The starting design is a 70-residue minibinder against catechol 2,3-dioxygenase from Actinomycetes.

Target: MLPQKFFTGKGEVSGAGTVGANHTAFACWDPVATMRFYGEILGFPLVHAVPALGWGKDDNPDMVHFFFDIGNGDTLAFFYYFGWPRPEPVHQVLRQSNHIAVEVPDEAGLRAFRDKLQAAGYEVMTVEHETIESIYVDDPNGIFFELTRPLRDLTGLDADDARRTMDGLTAALDAGGTSIQDVWRAKALANSPVGGPAIHVVDQPEWQGAVDFARKTGLETEQRDGYVVIHGGPFEIRRRETGLNLAVWFTLPAGGLEGRITRFDREVLRVEE

Starting binder: MKELYKELMKEANEIFKNEDEDEGDLIDDILIFLQILAEKMKNKSAAEKFVINRFITSLYLKMDFLIKNQ

This is the structural model for those sequences.
């Protein structure tokens, strides 16, 4: 059985011993506009506010630190510092990269937020990501605020792929790489240390010959999330006995690889630990 | 997602139709398919992009075997 890697559920203790974010905080430059945006338009209750003298060093301005309830015991917080001006913006992509996403349970809720923001005159961008659908809006502080709803859960396959991707990125950067092709190449060459030997074959008619071969020759197979996993000890798949053409054959590892491919020609795919 | 796999394999079948190609021609054909996949990615959903990235990774793996075995 191949391991699955999971996110913890909301309110559950993670493997690292945490239960989630207590709060996320940003600087704000117009606290009245911030209260209008989050409190009035979005409807997040204000639940805490602390006026305080400036942090540590003598030169820091006094501040007000205030908190909105965003659900599940989490808060979104702001620091207003007296007398500090709004900073010059960084590159737009970098600004937009640093944001918070607040989860909405369903599509109707997400549309309701979009409608409220649009009625208040805000420009709202809608984007479908692989696991979530989101709306984005610039708040009064220049924060690229996101509301999102889930489309699918992440699985152990996603976690394994994420690890391989980051290993590939690390290897590419270590080799002086500057492009996504460098990452793809490095990722393809990276060792796969978890589980295996195994390949994850796309569960579609075009690839069925490989699955049929595995079953006929006594290899272990398991259904997972749109793939059939061929696994066990070291194994070979013999292309001529699968009936697969070269196009299908060359894409046979596309669903995932655990272990090492030690032979991959027109006749044989061999997978070892 | 079934339609994406059909679309990708339609392209691949046009490229990889000659069983007797030498290894240099196969490398060229893989490079052509990689170009097509990268272009298709621009107009696909995030879920479809994830699948295309996996195909790209597989093709780089195969290309490495072709290069190392020449």
């Amino acid at each position: 059985m191949l391991p699955q890697k999971f996110f913890t559920g909301k309110g559950e203790v993670s493997g690292a011993g945490t239960v989630g974010a207590n709060h996320t905080a940003f600087a704000c430059w117009d606290p009245v506009a911030t209260m209008r945006f989050y409190g009035e338009i979005l409807g997040f209750p204000l639940v805490h506010a602390v006026p305080a003298l400036g942090w540590g060093k003598d030169d820091n301005p006094d501040m007000v630190h205030f908190f909105f309830d965003i659900g599940n015991g989490d808060t979104l917080a702001f620091f207003y510092y007296f007398g500090w001006p709004r900073p010059e913006p960084v590159h737009q992509v970098l600004r937009q990269s640093n944001h918070i996403a607040v989860e909405v349970p369903d599509e109707a809720g997400l549309r309701a937020f979009r409608d409220k923001l649009q009625a208040a005159g805000y420009e709202v961008m809608t984007v479908e990501h692989e696991t979530i659908e989101s709306i984005y809006v610039d708040d009064p502080n220049g924060i690229f605020f996101e509301l999102t709803r889930p489309l699918r859960d992440l699985t152990g396959l996603d976690a394994d792929d994420a690890r391989r991707t980051m290993d590939g990125l690390t290897a590419a950067l270590d080799a002086g790489g500057t492009s996504i092709q460098d990452v793809w190449r490095a990722k393809a060459l990276a060792n796969s240390p978890v589980g295996g030997p195994a390949i994850h074959v796309v569960d579609q008619p075009e690839w069925q010959g490989a699955v049929d071969f595995a079953r006929k020759t006594g290899l272990e197979t398991e259904q997972r999330d749109g793939y059939v996993v061929i696994h066990g000890g070291p194994f070979e798949i013999r292309r001529r006995e699968t009936g697969l053409n070269l196009a299908v054959w060359f894409t046979l590892p596309a669903g995932g690889l655990e272990g090492r491919i030690t032979r991959f020609d027109r006749e044989v795919l061999r997978v070892e630990e | 997602m079934k339609e994406l796999y059909k679309e990708l394999m339609k392209e691949a079948n046009e490229i990889f139709k000659n069983e007797d190609e030498d290894e240099g021609d196969l490398i060229d054909d893989i490079l052509i398919f990689l170009q097509i996949l990268a272009e298709k990615m621009k107009n696909k959903s995030a879920a479809e992009k994830f699948v295309i990235n996996r195909f790209i990774t597989s093709l780089y793996l195969k290309m490495d075997f072709l290069i190392k075995n020449q």

The structures and outcomes described here all come from computation, and no affinity has been measured.

The binder has three helices, and the third supplies most of the interface, lying against target Trp184, Phe250, Ala254 and Ile261. The first helix rests on target Trp207 and Ala247. From the loop after it, Glu19 forms salt bridges with target Arg239 and Arg240.

Every mutation is in the binder, and residues numbered above 70 belong to the target. Each candidate is built from, and compared with, the best design so far, called the reference.

## Candidate 1

What does Glu23→Leu/Ala46→Arg/Thr57→Tyr do?

Result: The candidate is predicted to bind much more weakly and is dropped. In the reference, Glu23 grazes target Arg266, Ala46 rests on Glu130, and Thr57 meets Lys187 and Ala188. The larger side chains at 46 and 57 may crowd the interface, but no reliable pose emerges to test that idea.

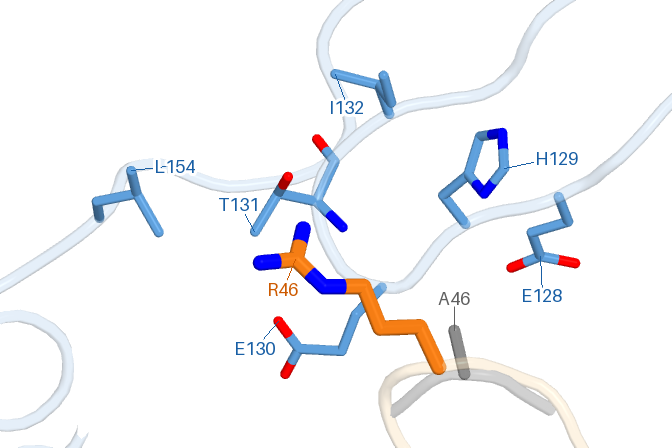
Ala46→Arg overlaid on the earlier pose near target Glu128, His129 and Glu130, with the old side chain gray, the new one orange and target residues blue. The close-ups each come from a single predicted structure, whose polar contacts are dashed; the text goes by what most predictions agree on, which may be fewer bonds.

## Candidate 2

How does Ala46→Asp/Ser58→Asn fare in the third helix?

Result: It is far inferior by the score, with no dependable placement on the target. Asp46 would bring negative charge toward target Glu130. Asn58 may be too large to copy serine's hydrogen bond to the Phe250 backbone and its fit against Ala254. Either could be responsible.

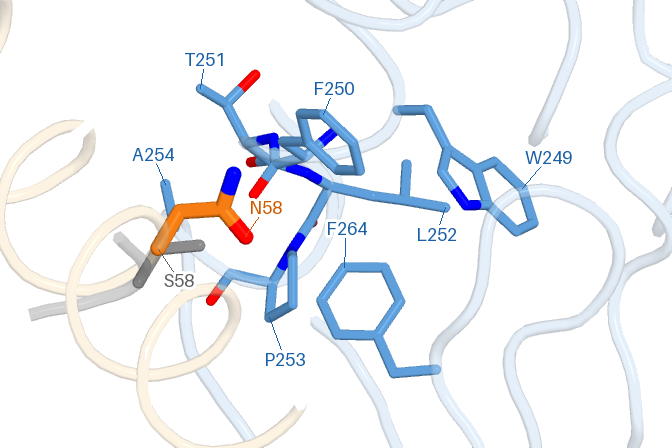
Ser58→Asn overlaid on the earlier pose near target Phe250 and Ala254.

## Candidate 3

What follows from the charge reversal Glu19→Lys?

Result: This loop mutation is predicted to be strongly deleterious. Glu19 pairs with target Arg239 and Arg240, whereas the lysine variant cannot be placed with confidence. Replacing attraction with repulsion beside the arginines is the likely cause.

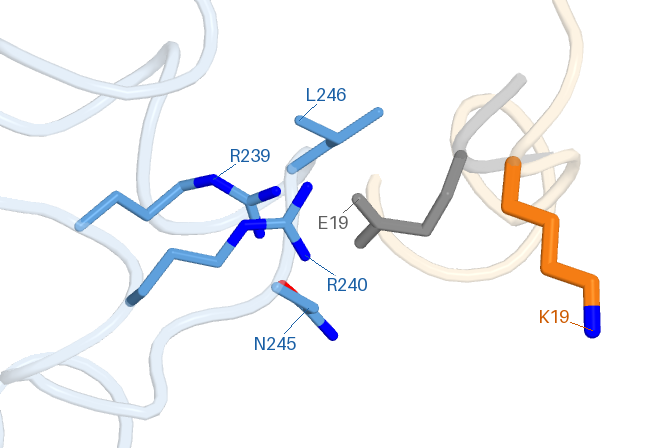
Glu19→Lys overlaid on the earlier pose near target Arg239 and Arg240.

## Candidate 4

What does Ala38→Gln change in the second helix?

Result: The candidate is predicted to bind more tightly and becomes the reference. Ala38 has no lasting contact with the target. Glutamine reaches across, hydrogen-bonds to target Gln181 and lies against both it and Trp184. That added reach probably explains the gain, despite Lys2 losing contact with target Gln204.

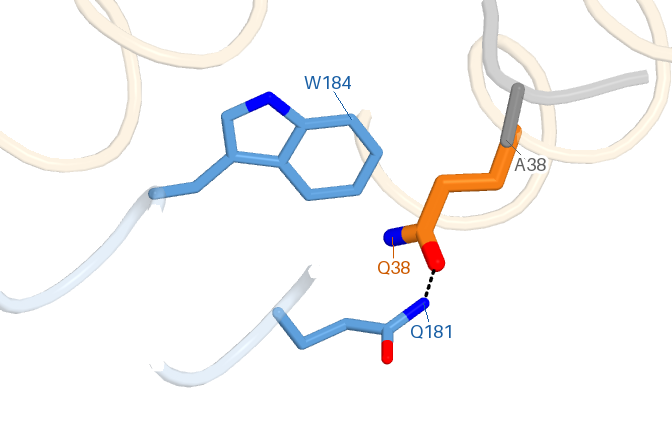
Ala38→Gln beside target Gln181 and Trp184.

## Candidate 5

How does the binder respond to Glu19→Gln/Lys62→Ala/Phe65→His?

Result: The combination is superior by the score, and all three mutations are carried forward. Gln19 replaces the salt bridge to target Arg239 with a hydrogen bond, so a negative charge is dispensable here. Ala62 loses lysine's hydrogen bond to the Phe264 backbone but still touches Phe250 and Phe264. His65 keeps most of phenylalanine's packing and adds a hydrogen bond to the Ile261 backbone. Their individual contributions cannot be separated.

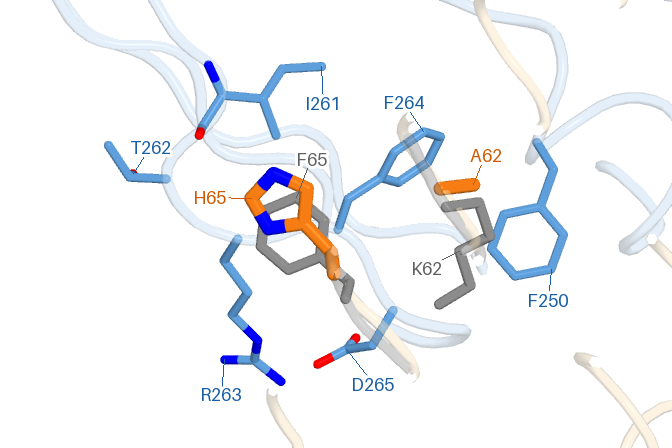
Phe65→His and Lys62→Ala near target Phe250, Ile261 and Phe264.

## Candidate 6

Does Glu21→Asp matter in the loop?

Result: It is predicted to be neutral, and the reference stays. Position 21 loses its backbone hydrogen bond to target Arg266, and Glu23 loses its salt bridge there. Meanwhile, the Gln19 backbone bonds to Arg266 and Asp20 pairs with Arg239. The loop appears to swap partners at little cost.

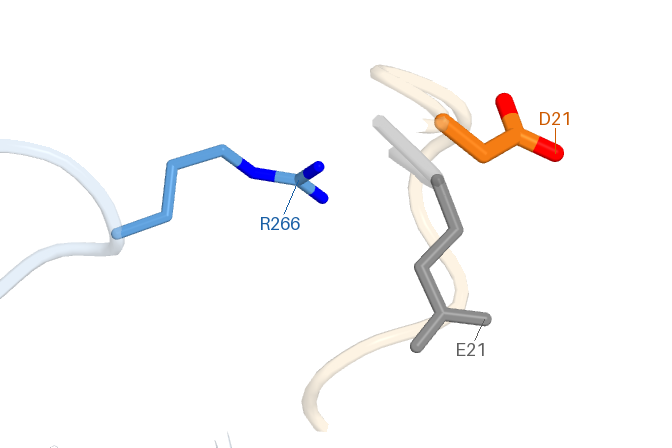
Glu21→Asp beside target Arg266.

## Candidate 7

What happens with Leu59→Ile/Ala62→Asn?

Result: Predicted binding is much weaker, and the pair is discarded. Both original residues contact target Phe250, and Ala62 also meets Phe264. Isoleucine branches closer to the helix backbone, while asparagine brings a polar amide to this aromatic patch. Either might disturb packing, though the variant yields no trustworthy pose.

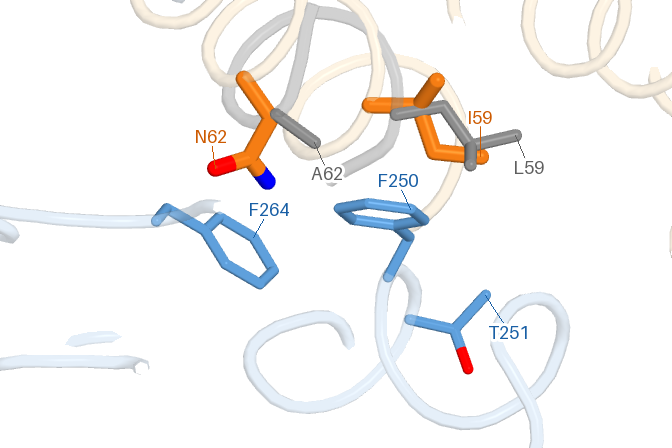
Ala62→Asn and Leu59→Ile overlaid on the earlier pose near target Phe250 and Phe264.

## Candidate 8

What is the effect of Leu26→Lys/Phe55→Tyr?

Result: The pair is predicted to be severely deleterious. In the reference, Leu26 lies against target Phe250 and Arg266, and Phe55 sits among Val202, Trp207, Thr251 and Ala254. Lysine could repel Arg266, and tyrosine's hydroxyl could be hard to accommodate. With the variant's position uncertain, both remain conjectures.

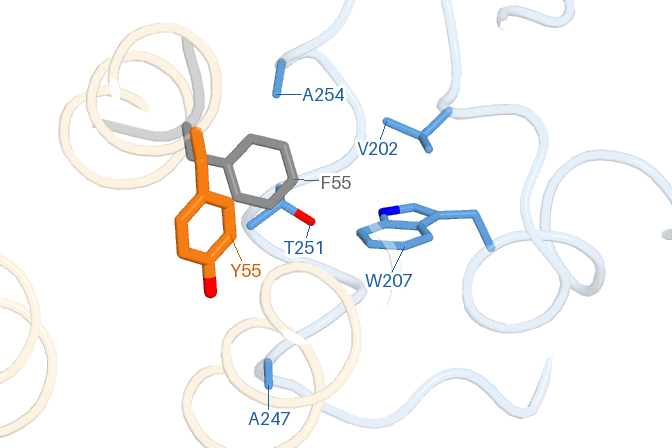
Phe55→Tyr overlaid on the earlier pose near target Val202, Trp207 and Thr251.

## Candidate 9

Where does Glu21→Asp/Phe55→Tyr/Ala62→Thr lead?

Result: By the score, it is greatly inferior. Tyr55 retains target Trp207 and Thr251 but loses Val202 and Ala254. Thr62 keeps alanine's partners, although nearby Leu59 comes away from Phe250. Asp21 is neutral alone, so suspicion falls on the other mutations. Tyr55 features in both this large loss and the previous one, but neither isolates it.

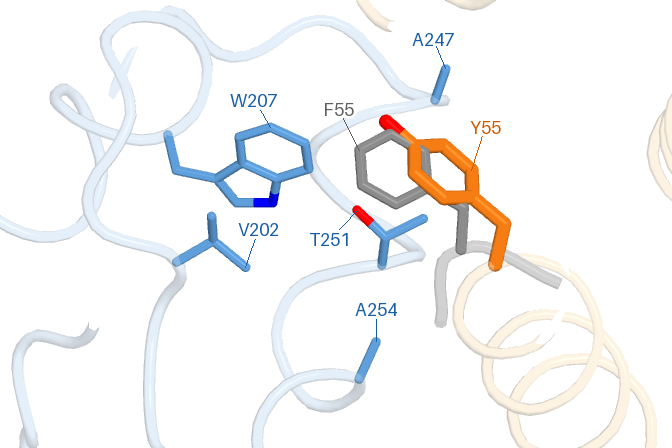
Phe55→Tyr among target Val202, Trp207, Thr251 and Ala254.

## Candidate 10

What comes of Ala12→Ser/Asp20→Asn/Ala46→Ile?

Result: Predicted binding is about the same, so the reference is retained. Ser12, in the first helix, only brushes target Ala247, where alanine packs. Asn20 trades a salt bridge with Arg240 and a backbone bond to Arg266 for a hydrogen bond to Arg239. Ile46 touches Val127 as well as His129. Gains and losses may cancel.

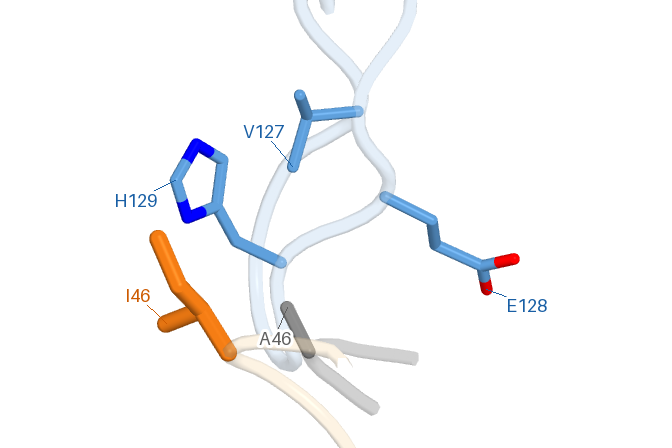
Ala46→Ile beside target Val127 and His129.

## Candidate 11

How does Lys6→Phe/Phe16→Asn compare?

Result: The candidate is inferior by the score and is set aside. Position 6 hardly reaches target Glu206 with either side chain. In the loop, Phe16 covers target Leu246 and Ala247, which the smaller, polar asparagine merely skims. Lost hydrophobic contact is the more plausible explanation.

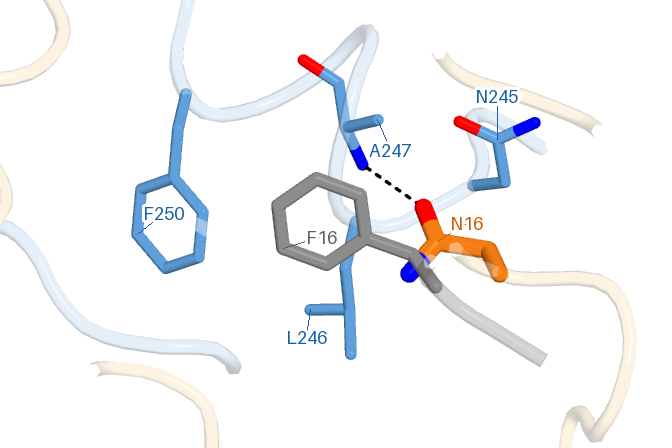
Phe16→Asn near target Leu246 and Ala247.

## Candidate 12

What does Thr57→Asp/Ala62→Pro do to the third helix?

Result: These mutations together are predicted to be deleterious. Asp57 turns threonine's contact with target Lys187 into a salt bridge, but also approaches the like-charged Asp161. Pro62 still meets Phe250 and Phe264, yet proline cannot donate a backbone hydrogen bond and may distort the helix. Farther off, Asn53 loses its hydrogen bond to target Trp184.

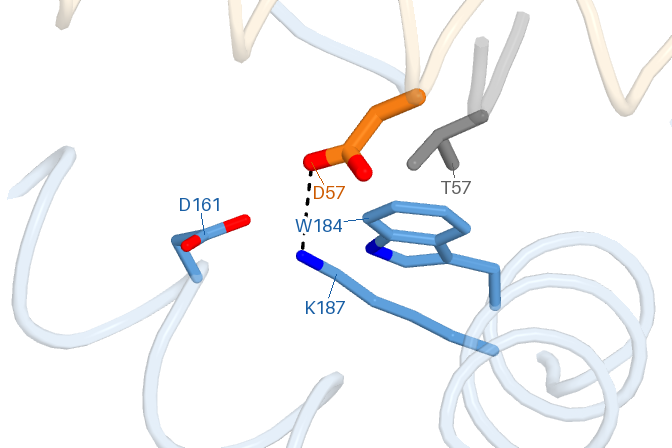
Thr57→Asp near target Asp161, Trp184 and Lys187.

## Candidate 13

How does the loop respond to Asn18→Asp/Glu21→Ala?

Result: Tighter binding is predicted, making this the new reference. Asp18, like asparagine, scarcely touches target Leu246, and Ala21 gives up the backbone hydrogen bond to Arg266. The added contacts lie elsewhere: Phe16 reaches target Phe250, and the Gln19 backbone bonds to Arg239. The mutations may therefore act indirectly, by reshaping the loop.

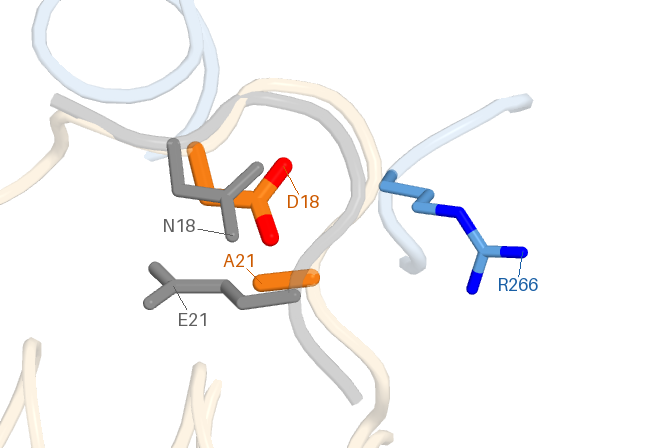
Glu21→Ala and Asn18→Asp, with target Arg266.

## Candidate 14

What difference does Tyr5→Ile/Ala21→Arg make?

Result: The candidate is predicted to bind more weakly and is not kept. In the first helix, Tyr5 spans target Val202, Gln204 and Trp207, while isoleucine meets only Glu206 and Trp207. Arg21 restores the backbone bond to Arg266, but Gln19 loses hydrogen bonds to Arg239 and Leu246. Removing the ring or adding positive charge near the target's arginines could each contribute.

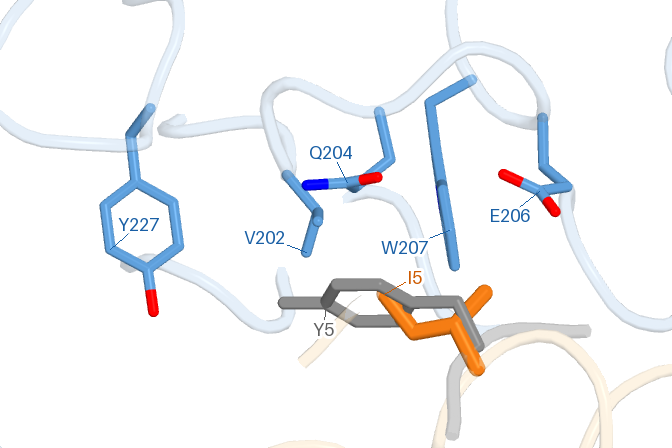
Tyr5→Ile near target Val202, Gln204, Glu206 and Trp207.

## Candidate 15

How does Lys2→Gln/Ala46→Arg/Ile56→Tyr perform?

Result: It is inferior to the reference by the score. Gln2 gains a hydrogen bond to target Gln204, while Arg46 and Tyr56 keep their predecessors' partners, His129 and Trp184. In the loop, however, Gln19 and Asp20 lose their bonds to target Arg239 and Arg240. The contacts do not reveal which mutation causes this.

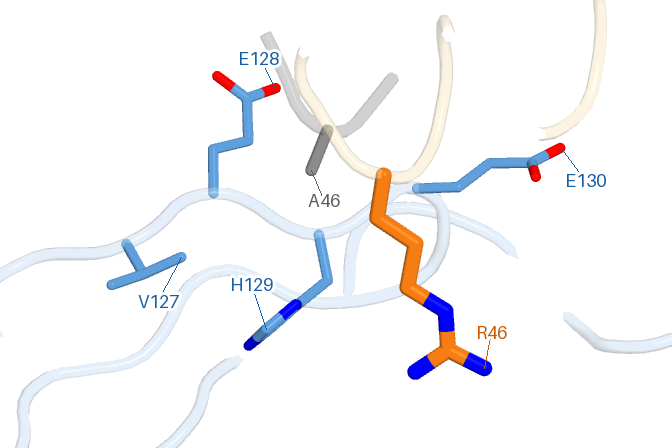
Ala46→Arg near target Glu128, His129 and Glu130.

## Candidate 16

Does Ile56→Val make a difference?

Result: Weaker binding is predicted, so isoleucine stays. Both side chains touch target Trp184, and the contacts show no clear cause. Valine is one carbon smaller and may cover the indole ring less fully.

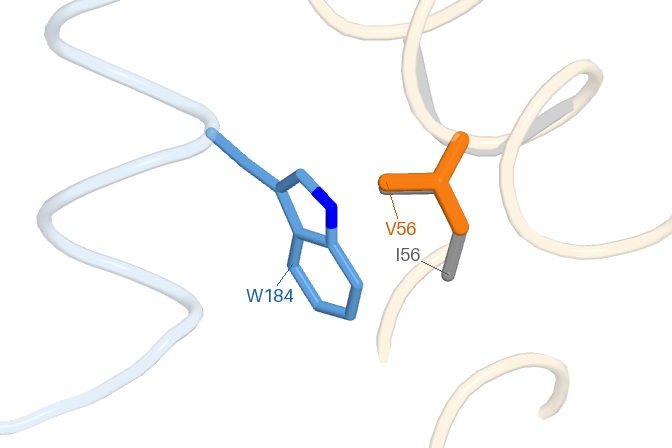
Ile56→Val beside target Trp184.

## Candidate 17

What about Ala47→Gly, early in the third helix?

Result: The mutation is predicted to be deleterious. The backbone hydrogen bond to target Glu128 survives, and Arg54 gains a bond to target Tyr227, so contacts do not explain the decline. Glycine's flexibility may make the helix less stable.

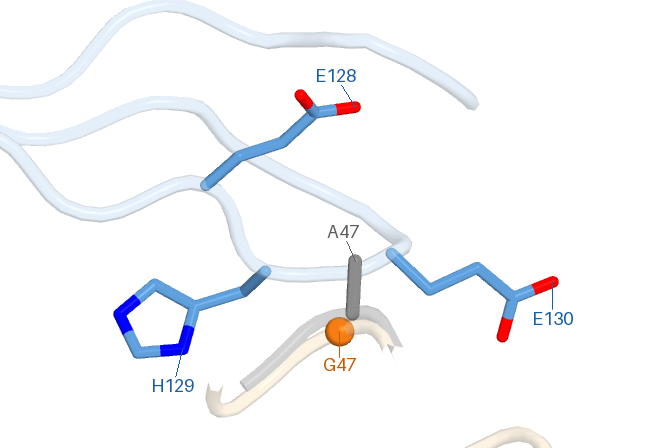
Ala47→Gly near target Glu128, His129 and Glu130.

## The final design

Candidate 13 is the best overall, carrying Asn18→Asp/Glu19→Gln/Glu21→Ala/Ala38→Gln/Lys62→Ala/Phe65→His. It is predicted to bind far more tightly than the start, with a confidently modelled interface.

Final binder: MKELYKELMKEANEIFKDQDADEGDLIDDILIFLQILQEKMKNKSAAEKFVINRFITSLYLAMDHLIKNQ

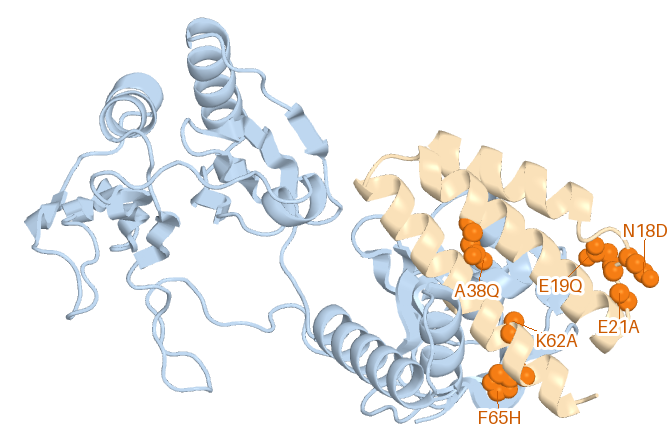
The final complex, with the target pale blue, the binder pale orange and side chains that differ from the start as orange spheres.

## What the target wants

The predictions favor hydrophobic cover over the target's aromatic residues: Tyr5 and Phe55 on Trp207, Ile56 and Tyr60 on Trp184, and Phe16, Leu26, Leu59 and Ala62 around Phe250. Among these, only the preference for isoleucine over valine at 56 is tested alone.

They also favor polar groups that reach a partner, most clearly Gln38 at target Gln181. The best design additionally bonds Ser58 and His65 to the target backbone, and presents neutral or acidic residues at 19, 20 and 23 to target Arg239, Arg240 and Arg266.

The predictions argue directly against lysine at 19 and glycine at 47. Evidence from combined mutations also counsels against tyrosine at 55, proline at 62, and polar replacements for Phe16 or Leu26.